The starting design is an 81-residue minibinder modelled against a DinB family protein from Paenibacillus. Every structure and outcome here is a computer prediction, and none has been tested in the laboratory.

Target sequence: MHNQRIRQQIFEFVEDLDNQQLNAHLNPGQWSIAQILDHLYLMERGIAHQVGVTLKQGQAAPTSAKPFHLTLDRTRRIEAPPHMVPTEEPKSLEQLKDQLEQSRASFIRVYEGRSDEQLTQLSFPHPVFGLMDLKQWEEFVGLHEQRHLEQIREIKQALISHI

Starting binder: QTIKRVVLAFADEKREAFERALRVSREGAADPALSEEEREEYRESVRFFEFMFREFLQMVVAYRASEGDDVDAGVNLDAVL

In silico complex, binder last:
């Protein structure tokens, strides 16, 4: 699963950061790596929740291709403004990994045993892409994390260069 | 271009679908005929859609700033939420 591979890359990349580096802000109003990880947790938890609700209550999905590759496009800098931080308290890597493992477990559980037919027939809205079916939401989680992995790489490189 | 069209469409079909999902969630969260567990489930949906909406507005503001538009970051989220 692409989502599992991307998550593993994120954990491997941040594994050697100490708490000061993890929670450092390069610029006023810029997210720390810890805040990015917390944002990934909140997004996955929220999606897993809404997928579960949608599976129980059901809404028909319009089927159309979505330009999800725009989520990866770093040249247009589509990222949240600095002060939309899900948490303002510093967190340890252990806390963040535990949260992300819990949200991933919930995400896997809600999709377990569902057919592609079930997933493509149900939807809920994304504010940018409109109605997305549950299979599209599953793919979106991985692309969203991949975008933020690139953001984490840029921050880490800048931290190392600014000894 | 794409972000400007999303802002315009926010006044149209995509906004309507999103506002309906948020309204249904808020109605369920406030429904006294439901169990507290059911109302809490709707409250979590409200939190999710509000989180997604704030992401959307902040993406528009960030996108416009990155293109050099003279955009005041004074988008009023309280007026929309």
């Amino acid at each position: 699963m692409h989502n599992q591979r991307i998550r593993q890359q994120i954990f491997e990349f941040v594994e050697d950061l100490d708490n000061q580096q993890l929670n450092a802000h390069l610029n006023p109003g810029q997210w720390s790596i810890a805040q990015i990880l917390d944002h990934l947790y909140l997004m996955e938890r929220g999606i897993a929740h809404q997928v579960g609700v949608t599976l129980k209550q059901g809404q028909a999905a319009p089927t159309s291709a979505k330009p999800f590759h725009l989520t990866l496009d770093r040249t247009r800098r589509i990222e949240a403004p600095p002060h939309m931080v899900p948490t303002e308290e510093p967190k340890s890597l252990e806390q963040l990994k535990d949260q992300l493992e819990q949200s991933r477990a919930s995400f896997i559980r809600v999709y377990e045993g569902r057919s592609d037919e079930q997933l493509t027939q149900l939807s809920f809205p994304h504010p940018v892409f409109g109605l997305m079916d549950l299979k599209q939401w599953e793919e979106f989680v991985g692309l969203h994390e991949q975008r933020h992995l690139e953001q984490i790489r840029e921050i880490k490189q800048a931290l190392i260069s600014h000894i | 271009q794409t972000i400007k069209r999303v802002v315009l469409a926010f006044a149209d079909e995509k906004r309507e679908a999103f506002e309906r999902a948020l309204r249904v969630s808020r109605e369920g969260a406030a429904d006294p005929a439901l169990s507290e567990e059911e109302r809490e489930e709707y409250r979590e949906s409200v939190r999710f859609f509000e989180f997604m909406f704030r992401e959307f507005l902040q993406m528009v503001v960030a996108y416009r700033a990155s293109e050099g538009d003279d955009v005041d970051a004074g988008v009023n989220l309280d007026a929309v939420l």

The binder's third helix lies along the target helix that runs through His39, His49, Gln50 and Gln57, making both hydrogen bonds and nonpolar contacts. Its second and third helices also meet a largely nonpolar stretch of target strand and loop, from Phe124 to Gly130. This design is the current lead until a variant beats it.

## Round 1: S45K/F56L

In the binder's third helix, Ser45 hydrogen-bonds to target His49 and Gln50, while Phe56 rests on target Pro127 and Val128. Suppose someone swaps in S45K/F56L. Is that an upgrade for binding?

Result: No, a large predicted downgrade. The variant has no reliable placement on the target. A long, charged lysine may not fit where serine sits, but this round alone cannot separate the mutations.

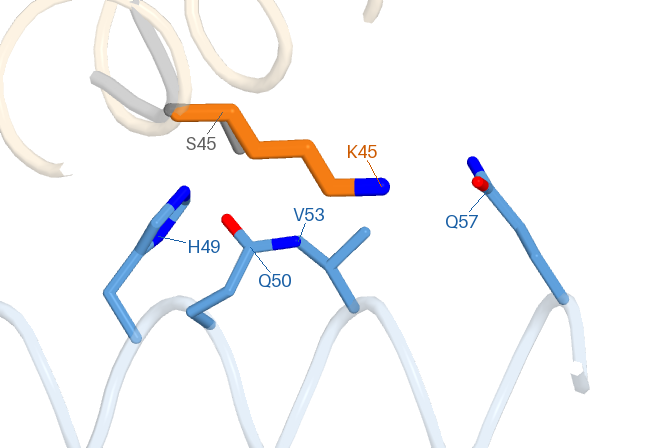
S45K on the earlier design's pose near target His49, Gln50, Val53 and Gln57, with the old side chain gray, the new one orange and target residues blue. The close-ups each come from a single predicted structure, whose polar contacts are dashed; some don't hold up in repeat predictions, and the text doesn't count them.

## Round 2: F56L

Now only binder Phe56, over target Pro127 and Val128, changes. Is F56L worth making?

Result: Not for binding; little change is expected. Leucine still touches Pro127, although the pose shifts and both it and binder Met59 miss Val128. A smaller nonpolar side chain seems sufficient here, which points to S45K as the main trouble in round 1.

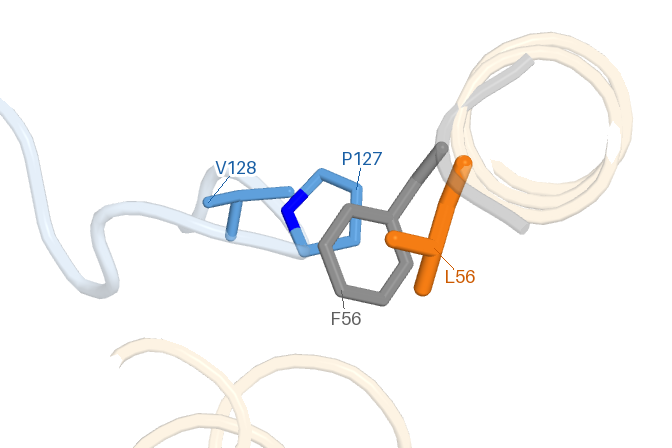
F56L with target Pro127 and Val128.

## Round 3: Y63N

Binder Tyr63, farther along the third helix, has no persistent contact with the target. What does Y63N do to affinity?

Result: It leaves predicted affinity about the same. Asparagine also stays clear of the target, so the lost ring probably contributes little to the interface.

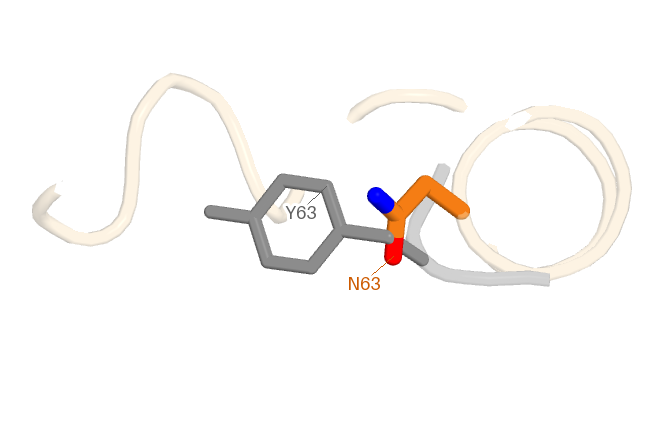
Y63N, with no target residue close enough to draw.

## Round 4: S45D/F48A

Binder Ser45 bonds to target His49 and Gln50. One turn away, binder Phe48 lies against target Gly46, Ile47, Gln50 and Phe124. Would S45D/F48A be an upgrade?

Result: No, predicted binding drops sharply, and no trustworthy pose emerges. Alanine removes a broad packing surface while aspartate brings charge to a close polar contact. Either or both could be responsible.

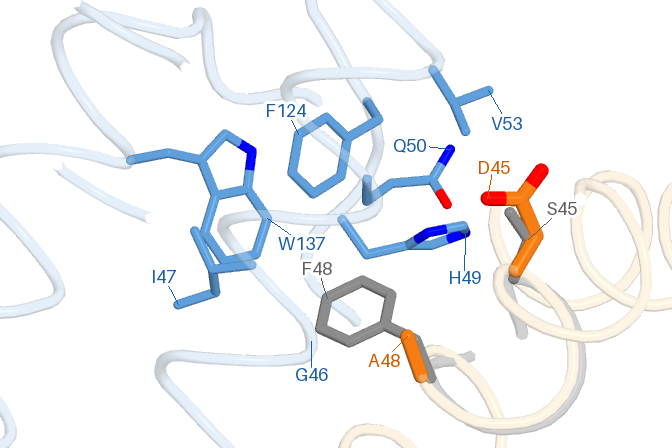
S45D/F48A on the earlier design's pose, with target Gly46, Ile47, His49, Gln50, Val53, Phe124 and Trp137.

## Round 5: V6N

Val6, in the binder's first helix, makes no lasting contact with the target. Is V6N worth it?

Result: Not for binding, which is predicted to hold steady. Asparagine finds no partner either. The pose moves and binder Tyr42 loses its hydrogen bond to target Gln57, with no clear net cost.

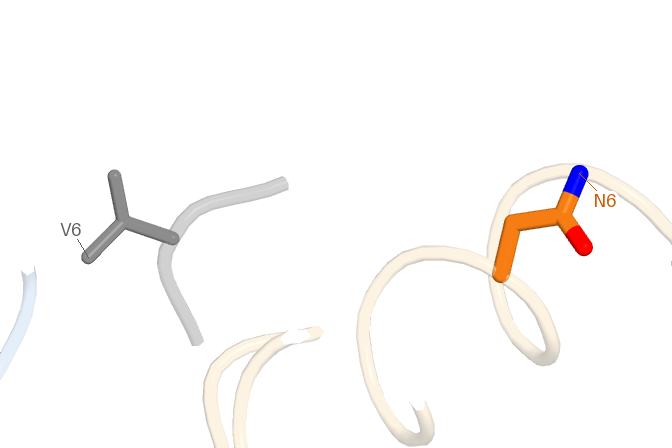
V6N, with no target residue in drawing range.

## Round 6: F48L

Binder Phe48 spans target Gly46, Ile47, Gln50 and Phe124. How does F48L affect affinity?

Result: It lowers predicted affinity. Leucine keeps the helix contacts but no longer reaches Phe124. In the shifted pose, binder Glu55 leaves target His39, and binder Arg47 approaches the like-charged target Arg45. An aromatic ring may be needed to bridge the target's helix and strand.

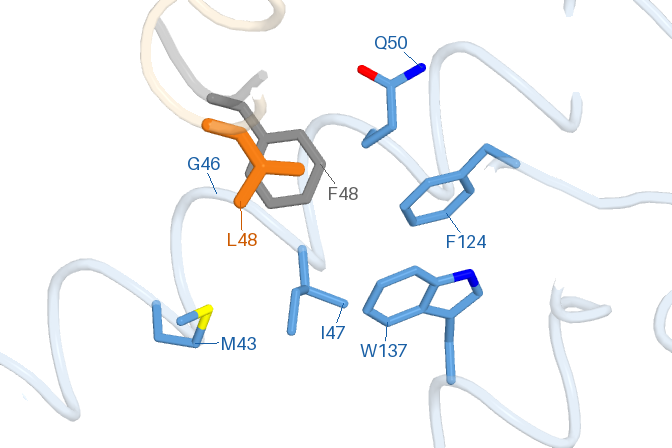
F48L among target Met43, Gly46, Ile47, Gln50, Phe124 and Trp137.

## Round 7: T2D

Thr2, at the start of the binder's first helix, does not steadily touch the target. Suppose it becomes aspartate. Is T2D an upgrade?

Result: No, more of a wash in the prediction. The new charge has no target partner, which may explain the indifference. The pose shifts, and binder Met59 slips off target Val128.

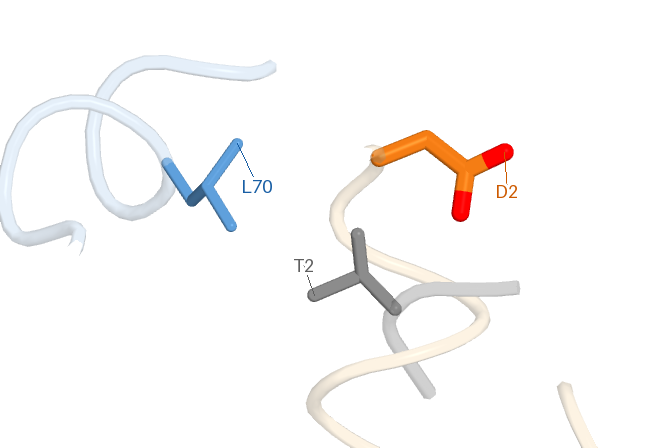
T2D with target Leu70.

## Round 8: S45W/E55F

Both positions make hydrogen bonds from the binder's third helix: Ser45 to target His49 and Gln50, and Glu55 to target His39. Is S45W/E55F worth trying?

Result: Probably not; binding is predicted to fall. Tryptophan lies against target His49, Gln50 and Val53 without serine's hydrogen bonds, and phenylalanine finds no steady contact. The binder shifts, gaining first-helix contacts while its Phe48 loses target Ile47. The added packing apparently cannot repay these losses, though neither mutation is tested alone.

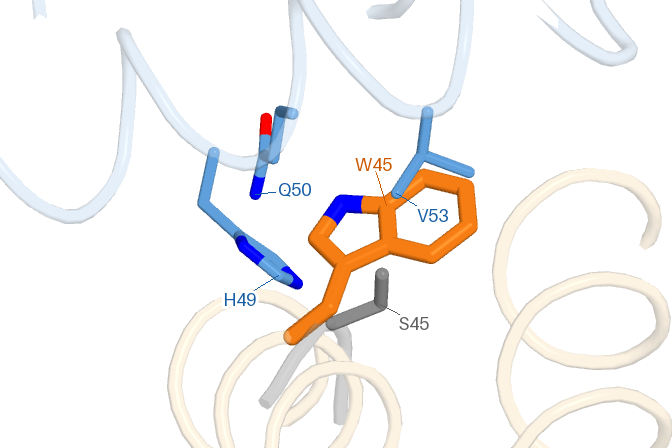
S45W with target His49, Gln50 and Val53.

## Round 9: R20E/V71S

Binder Arg20 sits in the second helix and Val71 in the long loop that ends the chain. Neither keeps a contact with the target. What does R20E/V71S do to affinity?

Result: It greatly raises predicted affinity, and this variant becomes the current lead. Glu20 only grazes target Gln59, and Ser71 has no steady partner. The pose shifts, however: binder Ile3 meets target Leu70, binder Val7 meets target Val128, and binder Lys14 hydrogen-bonds to the Val128 backbone, while a few third-helix contacts disappear. The benefit looks indirect and cannot be assigned to either mutation.

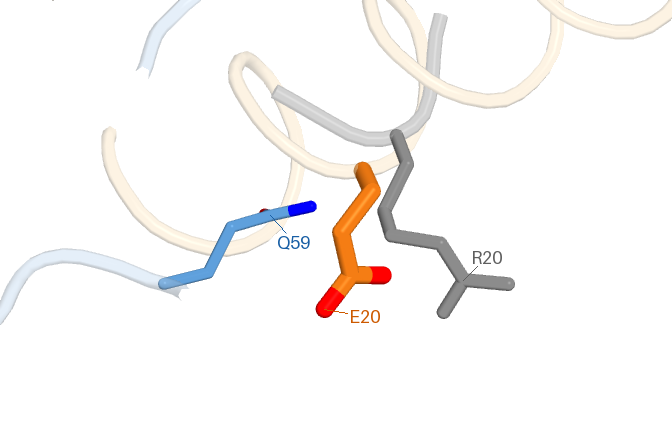
R20E with target Gln59.

## Round 10: F18I/E41Q

In the current lead, second-helix Phe18 covers target Pro125, His126 and Pro127. Third-helix Glu41 contacts target His49 and forms a salt bridge with target Lys56. Would F18I/E41Q be an upgrade?

Result: No, a predicted downgrade. Isoleucine reaches only Pro125, and neutral glutamine keeps His49 but gives up the salt bridge. Reduced packing and lost charge pairing are both plausible causes.

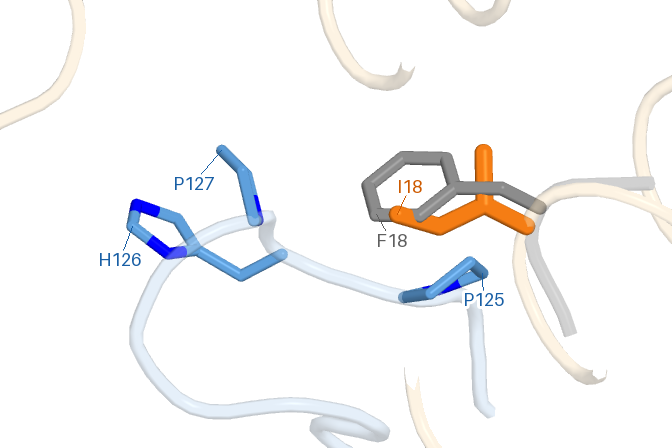
F18I with target Pro125, His126 and Pro127.

## Round 11: E20K/Y42M

Binder Glu20 brushes target Gln59, and third-helix Tyr42 leans on target Gln57 and hydrogen-bonds to it. Is E20K/Y42M worthwhile?

Result: Probably not, as weaker binding is expected. Lysine has no lasting contact, and methionine settles on target Val53 instead of Gln57. The pose shifts, and the contacts that binder Ile3, Val7 and Lys14 gained in round 9 vanish. Restoring positive charge at position 20 or removing the tyrosine hydroxyl could each contribute.

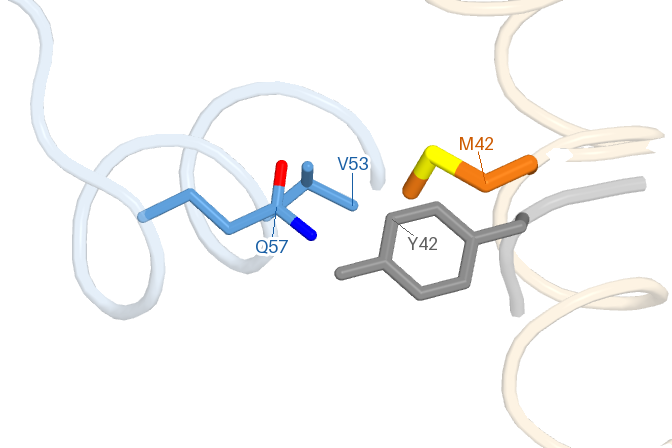
Y42M with target Val53 and Gln57.

## Round 12: Y42L/D72N

Binder Tyr42 bonds to target Gln57, while Asp72, in the binder's terminal loop, touches target Ile78. What happens to affinity with Y42L/D72N?

Result: Predicted affinity falls. Leucine hardly reaches Gln57, asparagine loses Ile78, and binder Phe48 leaves target Phe124 as the pose moves. Both nonpolar replacements for Tyr42 remove its hydrogen bond and fare worse, suggesting the bond helps, but each comes with another mutation.

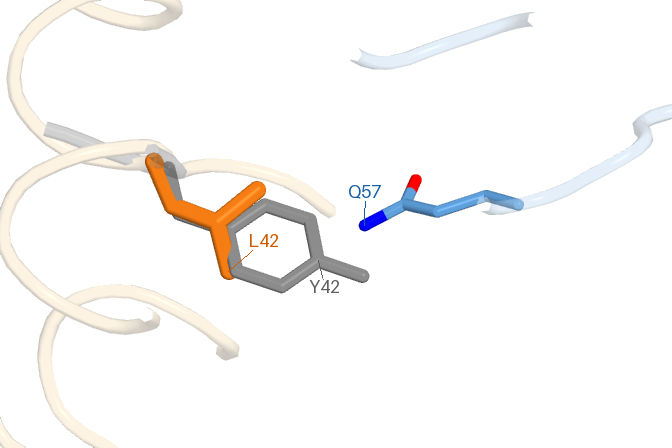
Y42L with target Gln57.

## Round 13: D72L/N76L

In the binder's terminal loop, Asp72 contacts target Ile78 and Asn76 just skims target Ala80. Suppose both become leucine. Is D72L/N76L an upgrade?

Result: No, a steep predicted downgrade. Neither leucine settles against the target, and the shifted binder again loses the round 9 contacts with target Leu70 and Val128. The polar originals may help shape the loop, since their light contacts hardly explain so large a drop.

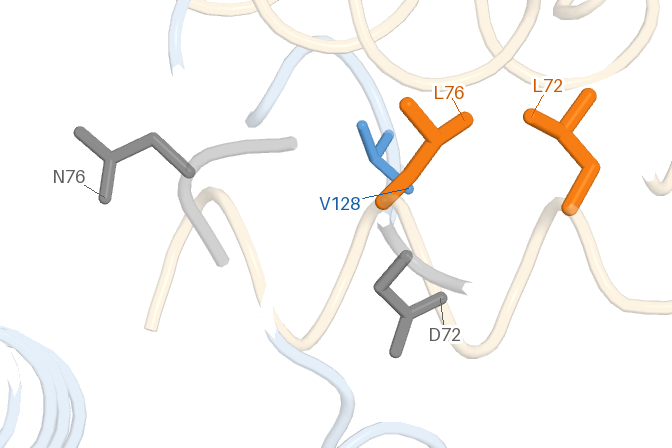
D72L/N76L with target Val128.

## Round 14: E67P

Binder Glu67 lies in the loop after the third helix, without a steady target contact. Is E67P worth making?

Result: Probably, yes. A gain in binding is predicted, and E67P joins R20E/V71S in the current lead. Proline makes no steady contact either, so the contacts do not explain the gain. Its ring restricts the backbone and might hold the loop in a useful shape.

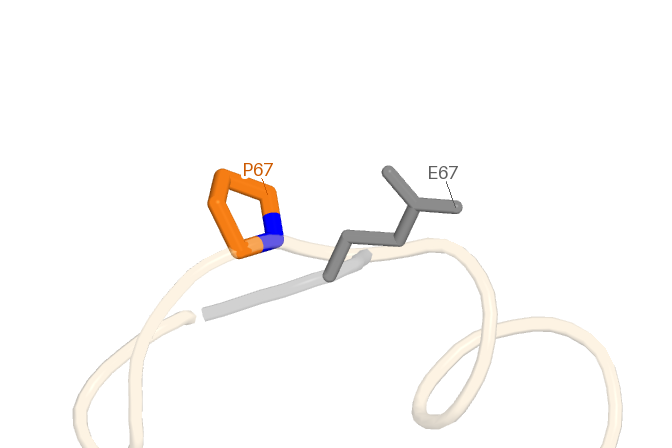
E67P, with no target residue near enough to show.

## Round 15: F48W

Binder Phe48 still rests on target Gly46, Ile47, Gln50 and Phe124. What does F48W do to affinity?

Result: Predicted affinity is essentially unchanged, so the current lead keeps phenylalanine. Tryptophan retains those contacts and adds target Met43 and Trp137. Taken with F48L, this suggests that reaching Phe124 matters, while further bulk buys little.

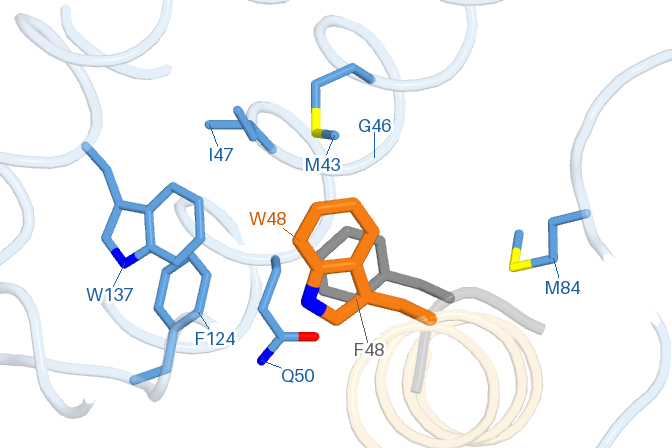
F48W among target Met43, Gly46, Ile47, Gln50, Met84, Phe124 and Trp137.

## Round 16: F49Y/D78L

Binder Phe49, in the third helix, contacts target Gln50, Phe124 and Pro125. In the terminal loop, binder Asp78 forms a salt bridge with target Arg147, a hydrogen bond with target Gln151, and backbone hydrogen bonds with target His39 and His148. Would F49Y/D78L be an upgrade?

Result: No, a major predicted downgrade. Leucine keeps none of aspartate's contacts, tyrosine loses Phe124, and binder Val6, Val7 and Lys14 lose their contacts with target Val128. Dismantling the polar network is the likelier cause, although tyrosine's share is not isolated.

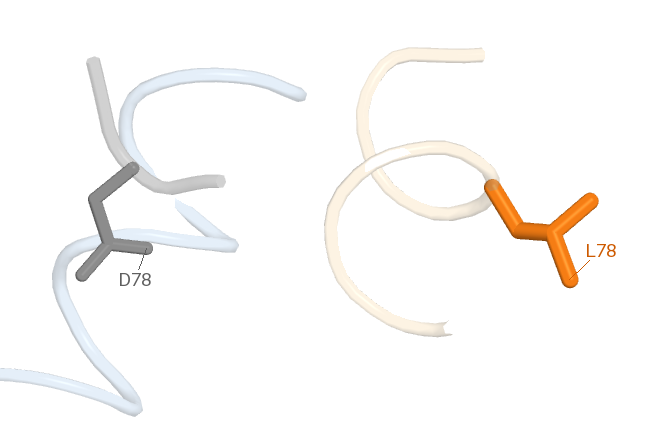
D78L, with no target residue close enough to draw.

## What the predictions favor

The best design carries R20E/E67P/V71S. It is predicted to bind far better than the start, with a confidently modelled interface.

Final binder: QTIKRVVLAFADEKREAFEEALRVSREGAADPALSEEEREEYRESVRFFEFMFREFLQMVVAYRASPGDDSDAGVNLDAVL

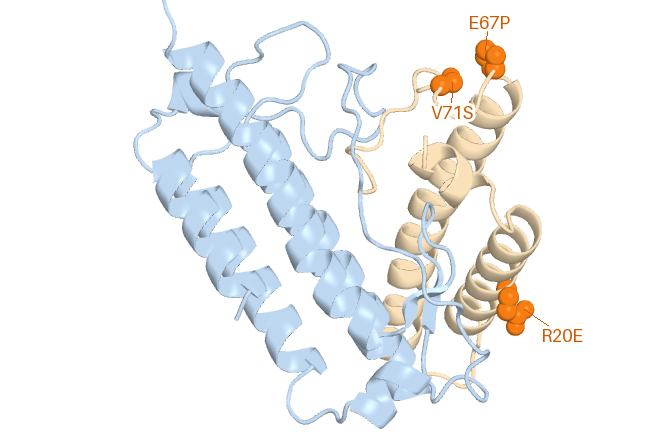
The final complex, with the target pale blue, the binder pale orange and the side chains that differ from the start as orange spheres.

The retained mutations barely engage the target themselves, so positions outside the interface deserve attention. At the interface, the predictions favor an aromatic residue at binder position 48, bridging the target's helix and Phe124. They also support keeping binder Phe18 and Phe49 around target Pro125, while leucine suffices at binder position 56 in the starting design. Target Val128 offers packing to binder Val6 and Val7 and a backbone hydrogen bond to binder Lys14.

The polar sites appear to want matched partners: small, hydrogen-bonding binder Ser45 at target His49 and Gln50, binder Glu41 at target Lys56, binder Tyr42 at target Gln57, and binder Asp78 at target Arg147 and Gln151. Most of this evidence comes from paired mutations, so individual contributions remain uncertain. On the binder, the predictions argue against bulk or charge at position 45, a smaller side chain at 48, and leucine in place of the terminal loop's polar residues.